Nanobody design against a bacterial gamma-butyrobetaine hydroxylase-like domain

The target was a bacterial gamma-butyrobetaine hydroxylase-like N-terminal domain-containing protein, possibly a single domain of it. Its site lay mostly on beta strands, and the binder was a 122-residue nanobody.

Target sequence: MKITTISIFMSDLAIAWDDQTSGVIELKKLRKLCPCAFCSGEKDVFGNVYKGKRTLSENSYRLLRFEKVGLYGIRLFWADGHHDGIYTYEMLKSLTENEN

Starting nanobody: QVQLQESGGGLVQAGGSLRLSCTTSGFTYDIYLISWFRQAPGEEREFVGAIWWNVDRTYYADSVKGRFTISRDNAKNTFYLQMNSLKTEDTAVYYCAAPRSPFWGEGEDEYWGQGTQVTVSS

Backbone model:
């Protein structure tokens, strides 16, 4: 599956796919669900989840740009400098369907 | 070759209504966002509203919310700005704009129409 359109506008990210489906995701939701180890947490060998501390600002929810990663996802670059999360196409498609 | 052309402007009394059209042609990709802006003499261009393609998501400036509605007719490549309860402060040239690329962020270059004049008299 491929992204045919991505647009950043206002508080939203809009995506269209090569299967002719499309949707919009709120930028706040994307940031809150950032899949990087710092945001989503890491498990130790006992199954405990550890997350980094963070202070979020208005800039944490403002998306500057994106970058394709391999054939499977995109990296999002936030105005607070955070860019550690790689969002898979599968994750993005699930999020756009739920925003419907 | 790419064109956005606004139409439907004119003179209307306060409290009246107008419907603007933005007709698109010559694009090499599916248009997924149309924005409306306006500019009164001596003022900066002001955002009015926008609509996404294939998603029922619209955006409106606070000054027009509840009075203006954006819609589209995909079969005619035409987008509409329905303006109701018009006020004299709505007098401006109205423009539509579309992204120049399928991979686009707010603040990047857009295609613009030539504008259509709306004049609201008291």
């Amino acid at each position: 599956m491929k992204i045919t359109t991505i647009s950043i506008f206002m508080s939203d990210l809009a995506i269209a796919w090569d299967d002719q489906t499309s949707g919009v995701i709120e930028l706040k939701k994307l940031r809150k669900l950032c899949p990087c180890a710092f945001c989503s947490g890491e498990k130790d060998v006992f199954g405990n989840v550890y997350k980094g501390k963070r202070t979020l600002s208005e800039n944490s929810y403002r998306l500057l740009r994106f970058e394709k990663v391999g054939l499977y996802g995109i990296r999002l670059f936030w105005a607070d400098g955070h860019h550690d999360g790689i969002y898979t196409y599968e994750m993005l498609k699930s999020l756009t369907e739920n925003e419907n | 070759q790419v064109q956005l052309q606004e139409s439907g402007g004119g003179l209307v009394q306060a409290g009246g209504s107008l419907r603007l059209s933005c007709t698109t042609s010559g694009f090499t990709y599916d248009i997924y966002l149309i924005s409306w802006f306006r500019q009164a003499p001596g003022e900066e261009r002001e955002f009015v509203g926008a609509i996404w393609w294939n998603v029922d998501r619209t955006y409106y400036a606070d000054s027009v919310k509840g009075r203006f509605t954006i819609s589209r007719d995909n079969a005619k490549n035409t987008f509409y700005l329905q303006m109701n309860s018009l006020k004299t402060e709505d007098t401006a040239v109205y423009y539509c704009a579309a992204p120049r690329s399928p991979f686009w962020g707010e603040g990047e270059d857009e295609y613009w129409g030539q504008g259509t004049q709306v004049t609201v008299s008291s």

Nothing was measured in a laboratory: every structure was predicted, and every effect was judged from the computed interface. Numbering runs sequentially along each chain and follows no antibody scheme.

In the starting model, the nanobody's CDR3 loop made backbone hydrogen bonds with the target's Ile6 and Ile8. Several nanobody side chains surrounded the target's Phe9, and CDR2 reached the target's Asp12 and Val24. All mutations were made in the nanobody, each variant building on the best design so far.

The first variant combined Val55→Phe and Arg57→Ala in CDR2. Val55 had rested against the target's Gly23 and Val24, and Arg57 had formed a salt bridge with its Asp12. The pair was predicted to weaken binding. No reliable pose emerged, so the missing charge and the bulkier ring were only possible causes.

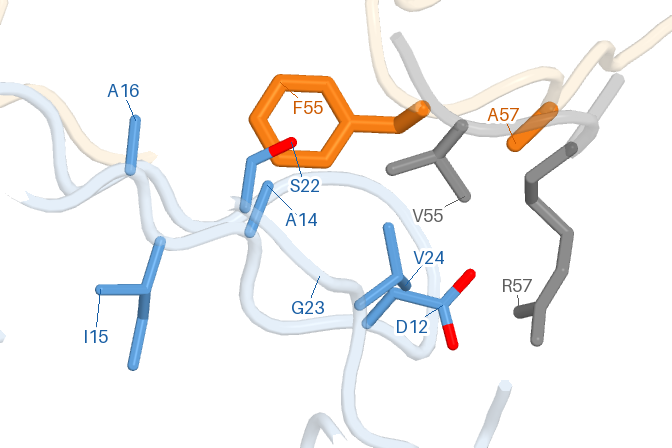
Val55→Phe and Arg57→Ala near the target's Asp12, Gly23 and Val24, with old side chains gray, new ones orange and target residues blue. Dashes in these pictures mark polar contacts in a single prediction; the description keeps to bonds found in a majority of the models.

Asn54→Ser, Arg57→Lys and Phe103→Val came next. Asn54 had grazed the target's Ser22, Arg57 had paired with its Asp12, and Phe103 in CDR3 had covered its Thr4, Thr5, Ile6, Phe66 and Lys68. This variant was computed to be strongly unfavorable and could not be placed with confidence. Valine may have been too small for the patch under the ring.

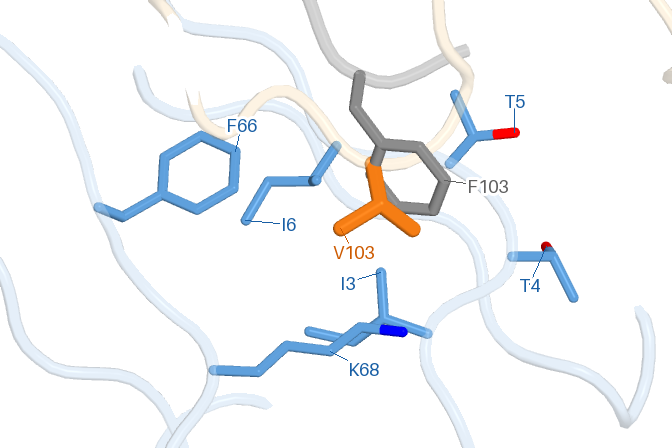
Phe103→Val beside the target's Thr4, Thr5, Ile6, Phe66 and Lys68.

Pro102→Val and Trp104→Asn changed two CDR3 residues whose backbones bonded to the target's Ile6. Trp104 had also bonded to the target's Ile8 and leaned on its Phe9. The result was computed to be unfavorable, with no dependable pose. Proline's rigidity or tryptophan's bulk may have helped hold the loop against the strand.

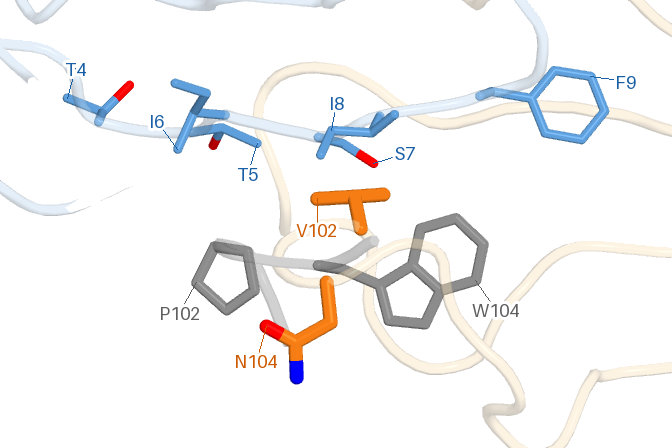
Trp104→Asn and Pro102→Val along the target's Thr4 to Phe9.

Ile31→Leu in CDR1 was paired with Glu106→Gln in CDR3. Ile31 had made no steady contact, while Glu106 had hydrogen-bonded to the backbone of the target's Ile8 and Met10 and touched its Phe9. These mutations were predicted to strengthen binding, and both were carried forward. Gln106 kept the same contacts and Leu31 gained no steady ones, so their contacts did not explain the improvement. Removing a negative charge beside a hydrophobic surface might have helped.

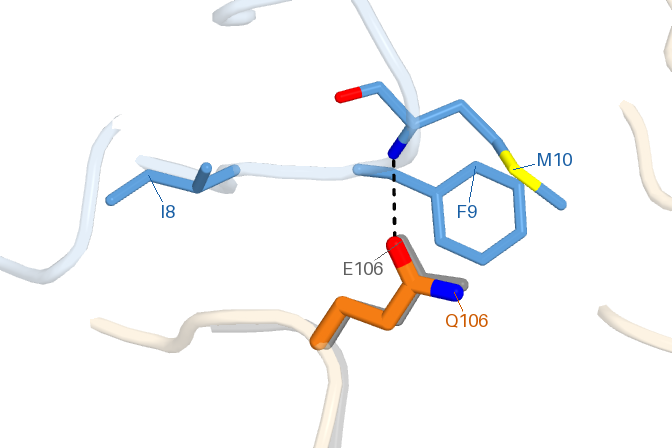
Glu106→Gln beside the target's Ile8, Phe9 and Met10.

The next variant carried Asp30→Tyr in CDR1 and Ala50→Asp in CDR2. Asp30 had brushed the target's Thr5, and Ala50 had sat against its Phe9. Binding was predicted to weaken sharply, and the pose was uncertain. Burying a carboxylate against an aromatic ring is costly, which made position 50 a plausible, though unproven, cause.

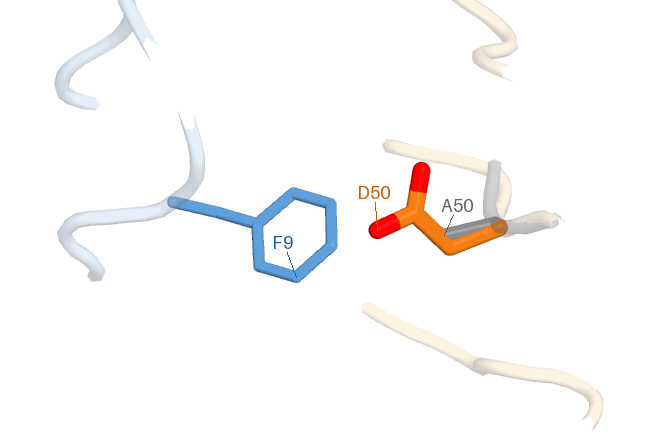
Ala50→Asp beside the target's Phe9, with the variant laid onto the earlier design's pose.

Leu33→His, Tyr59→Asp and Gly105→Leu altered all three loops. Leu33 and Tyr59 had both touched the target's Phe9, with Tyr59 also meeting its Met10 and hydrogen-bonding to its Asp12. Gly105 had only skimmed the target's Ile8. The combination was computed to be strongly unfavorable and gave no trustworthy pose. It probably stripped hydrophobic cover from Phe9 and set a like charge near Asp12.

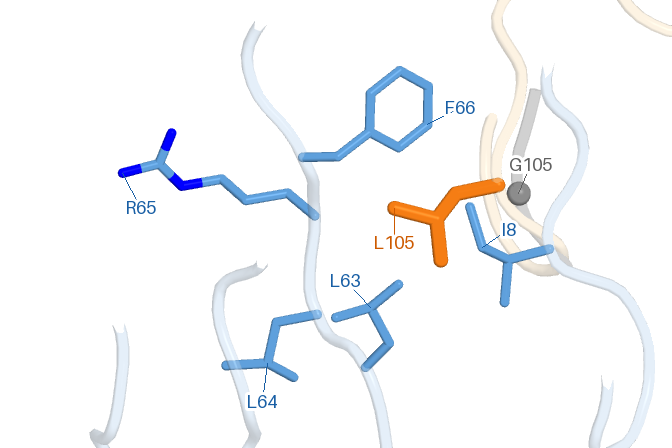
Gly105→Leu near the target's Ile8, Leu63, Leu64 and Phe66.

Arg57→Leu, Pro102→Ile and Phe103→Val were tried together. On the target, Arg57 had engaged Asp12 and Val24, Pro102 the Ile6 backbone, and Phe103 the patch around Ile6 and Phe66. The set was predicted to weaken binding greatly. No reliable pose was available, but leucine could not have kept the salt bridge, and valine offered less surface than phenylalanine.

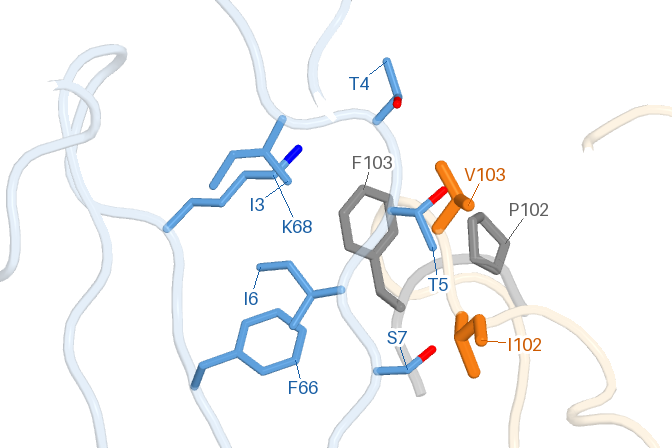
Phe103→Val and Pro102→Ile near the target's Thr5, Ile6 and Phe66, laid onto the earlier design's pose.

Asp30→Thr and Tyr32→Trp changed CDR1, where Asp30 had lightly met the target's Thr5 and Tyr32 had lain against its Thr5 and Ala16. This pair was computed to be unfavorable. Neither new residue held a steady contact. Elsewhere, Pro102 lost its hydrogen bond to the target's Ile6, while Trp52 and Phe103 left the target's Ser7 and Thr4, respectively, suggesting that the disturbance spread beyond CDR1.

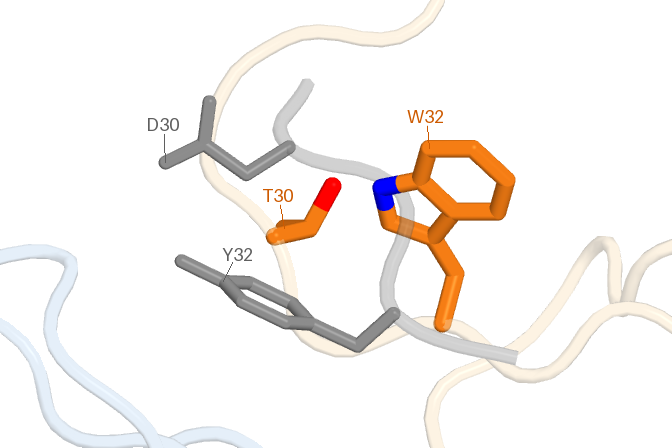
Asp30→Thr and Tyr32→Trp with the old binder laid onto the new pose and no target residue close enough to draw.

Asp30→Tyr and Tyr32→Arg replaced the same two residues beside the target's Thr5 and Ala16. They were predicted to weaken binding. Tyr30 lay against the target's Gln20 and hydrogen-bonded to its backbone, but Arg32 found no steady partner. The new contact apparently did not repay the loss of Tyr32's packing.

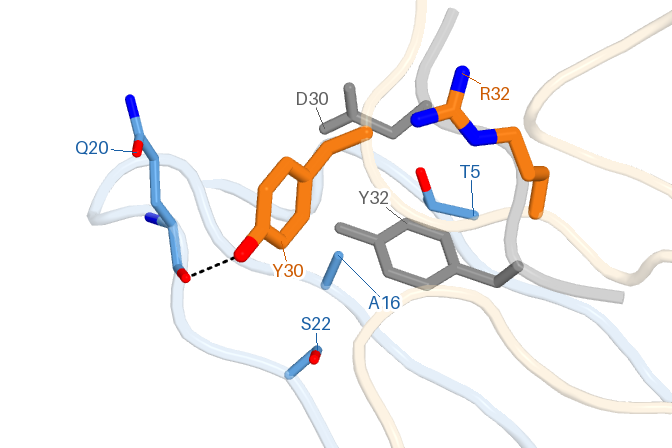
Asp30→Tyr and Tyr32→Arg near the target's Thr5, Ala16, Gln20 and Ser22.

Another variant joined Tyr59→Ile with Pro102→His. Tyr59 had contacted the target's Phe9, Met10 and Asp12, and Pro102 had bonded to its Ile6. The change was computed to be highly unfavorable, leaving the pose unresolved. Isoleucine has no hydroxyl to offer Asp12, and histidine may have loosened CDR3.

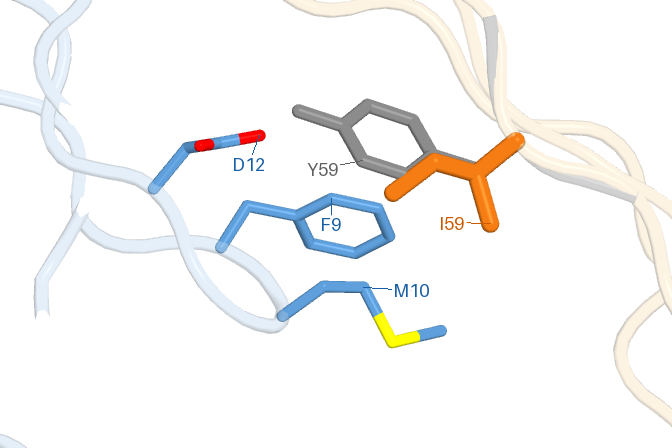
Tyr59→Ile near the target's Phe9, Met10 and Asp12, laid onto the earlier design's pose.

Asn54→Asp was combined with Phe103→Ile. In the best design so far, Asn54 hydrogen-bonded to the target's Ser22, and Phe103 spanned its Thr4 to Ile6, Phe66 and Lys68. Binding was predicted to weaken greatly, and no clear pose formed. A branched side chain may have been a poor substitute for the flat ring, although the added charge could also have mattered.

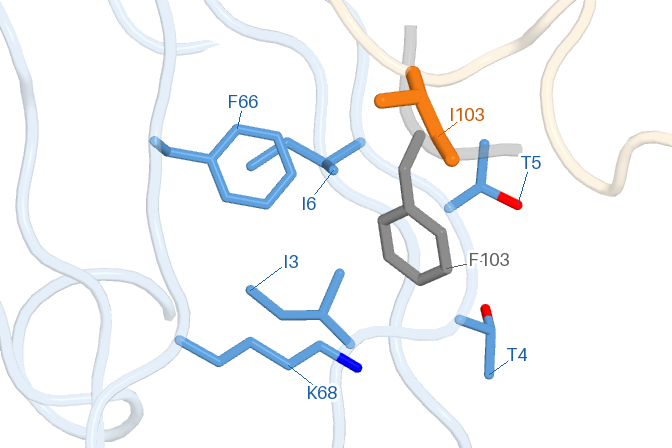
Phe103→Ile beside the target's Thr4, Ile6, Phe66 and Lys68.

Val55→Ile and Pro102→Asn changed residues that had met the target's Val24 and Ile6, respectively. The variant was computed to be unfavorable. Ile55 spread across the target's Ser22, Gly23 and Val24, but Asn102 lost the backbone hydrogen bond, and Phe103 came away from the target's Thr5, Ile6 and Lys68. The loss along CDR3 seemed to outweigh the extra CDR2 packing.

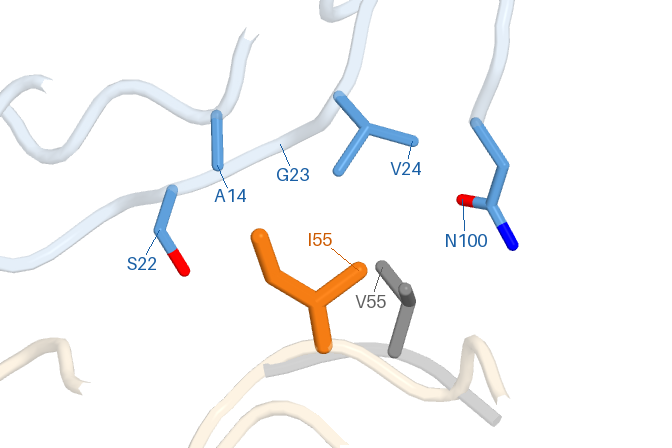
Val55→Ile near the target's Ala14, Ser22, Gly23 and Val24.

Tyr32→Glu, Ser35→Asn and Pro102→Ile followed. On the target, Tyr32 had touched Thr5 and Ala16, Ser35 in CDR1 had grazed Phe9, and Pro102 had bonded to Ile6. Together the mutations were predicted to weaken binding severely. The pose shifted, Glu32 had no steady contact, and Asn35 and Ile102 made only glancing ones. Positions 102 and 104 both lost their bonds to the target's Ile6, and Phe103 left its Thr4 and Thr5, consistent with proline helping to align the loop.

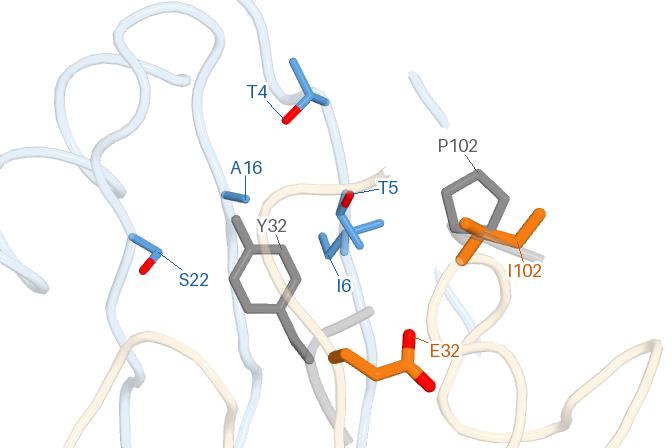
Pro102→Ile and Tyr32→Glu near the target's Thr5, Ile6 and Ala16.

Trp52→Val and Trp104→Lys replaced two rings that touched the target's Phe9. Trp52 in CDR2 had also covered the target's Ser7, Ala14 and Val24, and Trp104 had bonded to its Ile6 and Ile8. The outcome was computed to be strongly unfavorable. Lys104 kept those backbone bonds and met Ser7, but Val52 scarcely reached Ala14. Neither held Phe9, and the nanobody's Gln106 lost both that contact and its bond to Ile8. Backbone pairing apparently needed the support of side-chain packing.

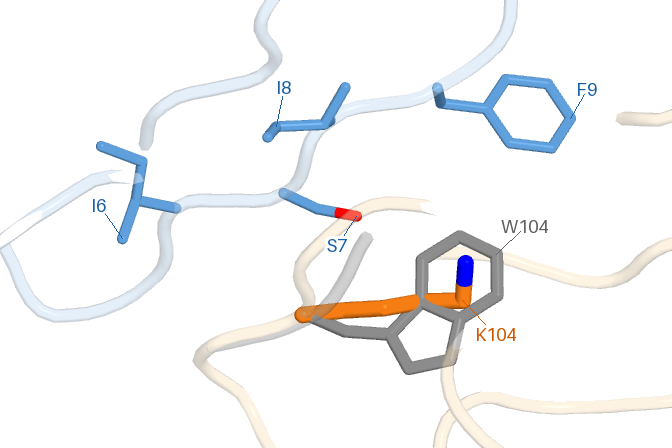
Trp104→Lys along the target's Ile6, Ser7, Ile8 and Phe9.

Trp52→Gly, Val55→Leu and Arg57→Leu all fell in CDR2. Each old residue had touched the target's Val24, with Trp52 also on its Phe9 and Arg57 paired with its Asp12. This set was predicted to weaken binding sharply and yielded no credible pose. Losing both the large ring and the salt bridge was a likely reason.

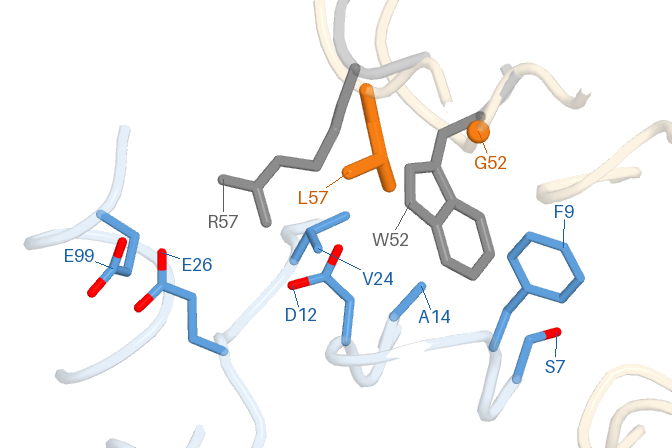
Arg57→Leu and Trp52→Gly near the target's Phe9, Asp12 and Val24, laid onto the earlier design's pose.

Leu33→Ala, Trp52→Tyr and Arg57→Lys changed two residues lying against the target's Phe9 and the one salt-bridged to its Asp12. The variant was computed to be highly unfavorable. Ala33 and Tyr52 still met Phe9, though Tyr52 missed the target's Ser7, and Lys57 formed salt bridges with the target's Asp12 and Glu26. However, the nanobody's framework residue Phe47 lost Phe9, and Phe103 lost the target's Thr4 and Thr5. The smaller side chains may have fitted less snugly around Phe9.

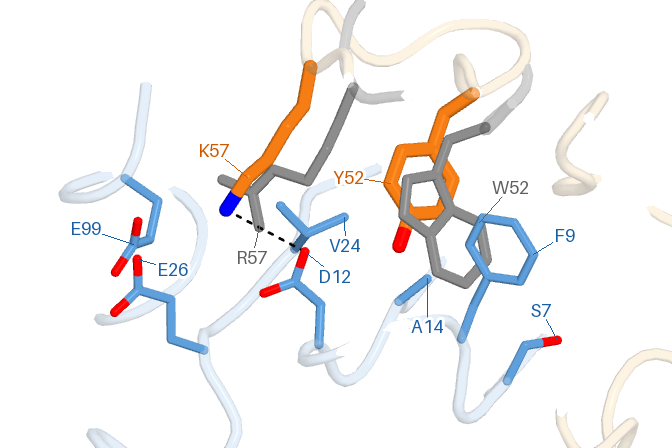
Trp52→Tyr and Arg57→Lys near the target's Phe9, Asp12, Val24 and Glu26.

Ser35→Glu, Arg57→Leu and Phe103→Ser were made together. On the target, Ser35 had brushed Phe9, Arg57 had held Asp12 and Val24, and Phe103 had covered the patch around Ile6 and Phe66. Binding was predicted to weaken greatly, with no settled pose. A charge near Phe9, the missing salt bridge and the missing ring could each have contributed.

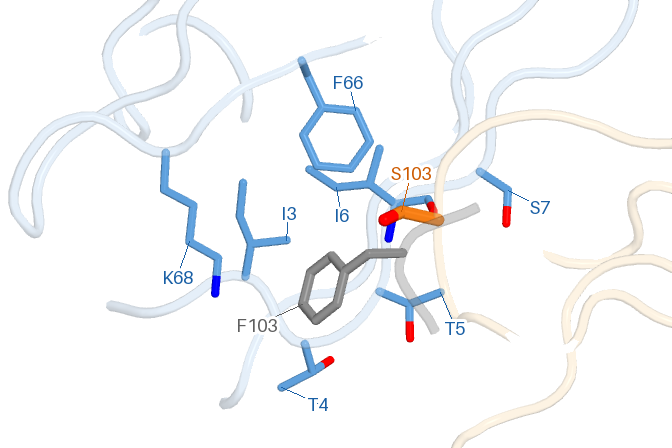
Phe103→Ser near the target's Thr4, Ile6 and Phe66, laid onto the earlier design's pose.

Trp53→Ser, Arg57→Lys and Gly105→Arg spanned CDR2 and CDR3. Trp53 had lacked a steady contact, Arg57 had engaged the target's Asp12 and Val24, and Gly105 had skimmed its Ile8. The variant was computed to be favorable, and all three mutations were carried forward. Ser53 had no steady partner, Lys57 kept the salt bridge, and Arg105 lay against the target's Ile8 and Leu64 while hydrogen-bonding to the Leu64 backbone. Leu31 gained the target's Ser22, and Phe103 lost its Lys68. Arginine's long stem and polar tip plausibly suited a hydrophobic surface with an available backbone carbonyl, but no variant isolated that mutation.

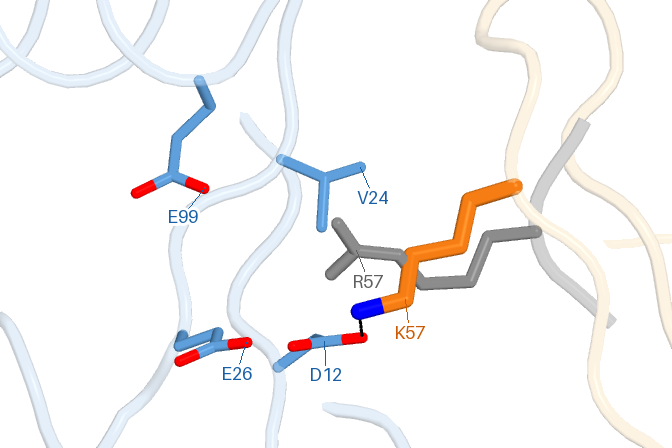
Arg57→Lys near the target's Asp12, Val24 and Glu26.

Tyr29→Thr and Asp30→Leu in CDR1 were combined with Tyr59→Phe. Tyr29 and Asp30 had just reached the target's Thr5 and Gln20, respectively, while Tyr59 had touched its Phe9 and hydrogen-bonded to its Asp12. These mutations were predicted to weaken binding. Thr29 and Leu30 made fuller contact with those same partners, and Phe59 met the target's Phe9 and Met10 but lost Asp12. Trp52 picked up a hydrogen bond to Asp12, while Leu31 left the target's Thr5 and Val55 left its Ser22 and Gly23. The missing hydroxyl may have mattered, though these mixed changes gave no clear explanation.

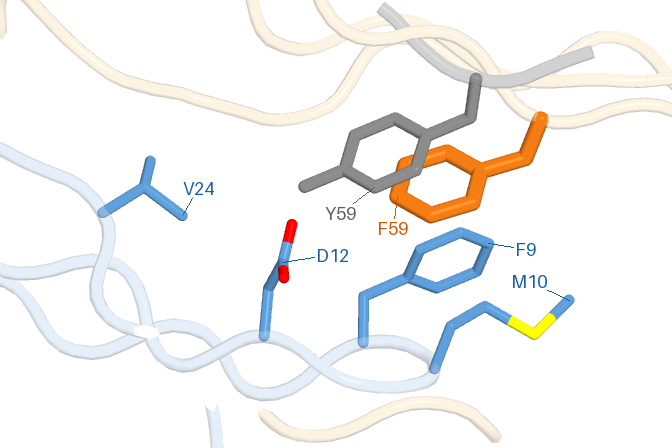
Tyr59→Phe near the target's Phe9, Met10, Asp12 and Val24.

The best design overall carried Ile31→Leu, Trp53→Ser, Arg57→Lys, Gly105→Arg and Glu106→Gln. It was computed to be far more favorable than the starting nanobody, and its interface was predicted with moderate confidence.

Final nanobody: QVQLQESGGGLVQAGGSLRLSCTTSGFTYDLYLISWFRQAPGEEREFVGAIWSNVDKTYYADSVKGRFTISRDNAKNTFYLQMNSLKTEDTAVYYCAAPRSPFWRQGEDEYWGQGTQVTVSS

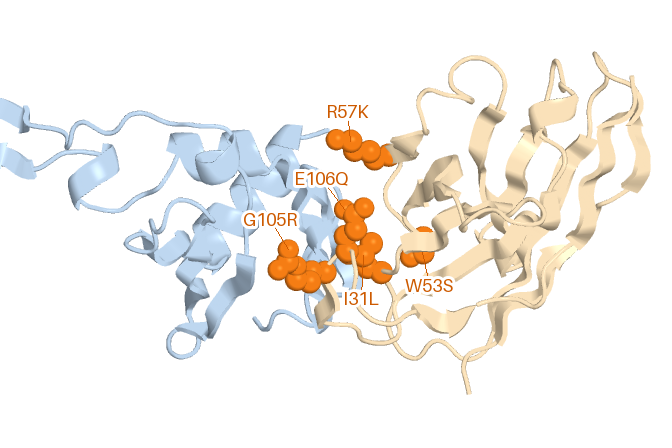
The whole final complex, with the target pale blue, the nanobody pale orange and the side chains that differ from the start as orange spheres.

Taken together, the predictions favored a CDR3 that paired its backbone with the target's Ile6 and Ile8 through Pro102, Trp104 and Gln106. The preferred loop had a rigid proline at 102, an aromatic ring at 103 for the target's Ile6 and Phe66 patch, an arginine at 105 reaching its Leu64, and a neutral amide at 106. They also favored a hydrophobic enclosure for the target's Phe9, built from the nanobody's Leu33, Phe47, Ala50, Trp52, Tyr59 and Trp104.

Beside that core, the target's Asp12 was best served by a positive side chain at nanobody position 57 and a tyrosine hydroxyl at 59. Lysine at 57 appeared in both favorable and unfavorable variants, so it seemed acceptable without being shown to be better than arginine. In the final model, Asn54 hydrogen-bonded to the target's Ser22, Val55 covered its Ser22 to Val24, and Leu31 lay against its Thr5, Ala14 to Ala16 and Ser22.

Every variant carried several mutations, so these preferences remained inferences. Within that limit, the predictions favored keeping Pro102, Tyr32 and the rings at 52, 103 and 104. They argued against acidic side chains around the target's Phe9, an uncharged residue at nanobody position 57, and new peripheral contacts gained at the expense of the CDR3 pairing.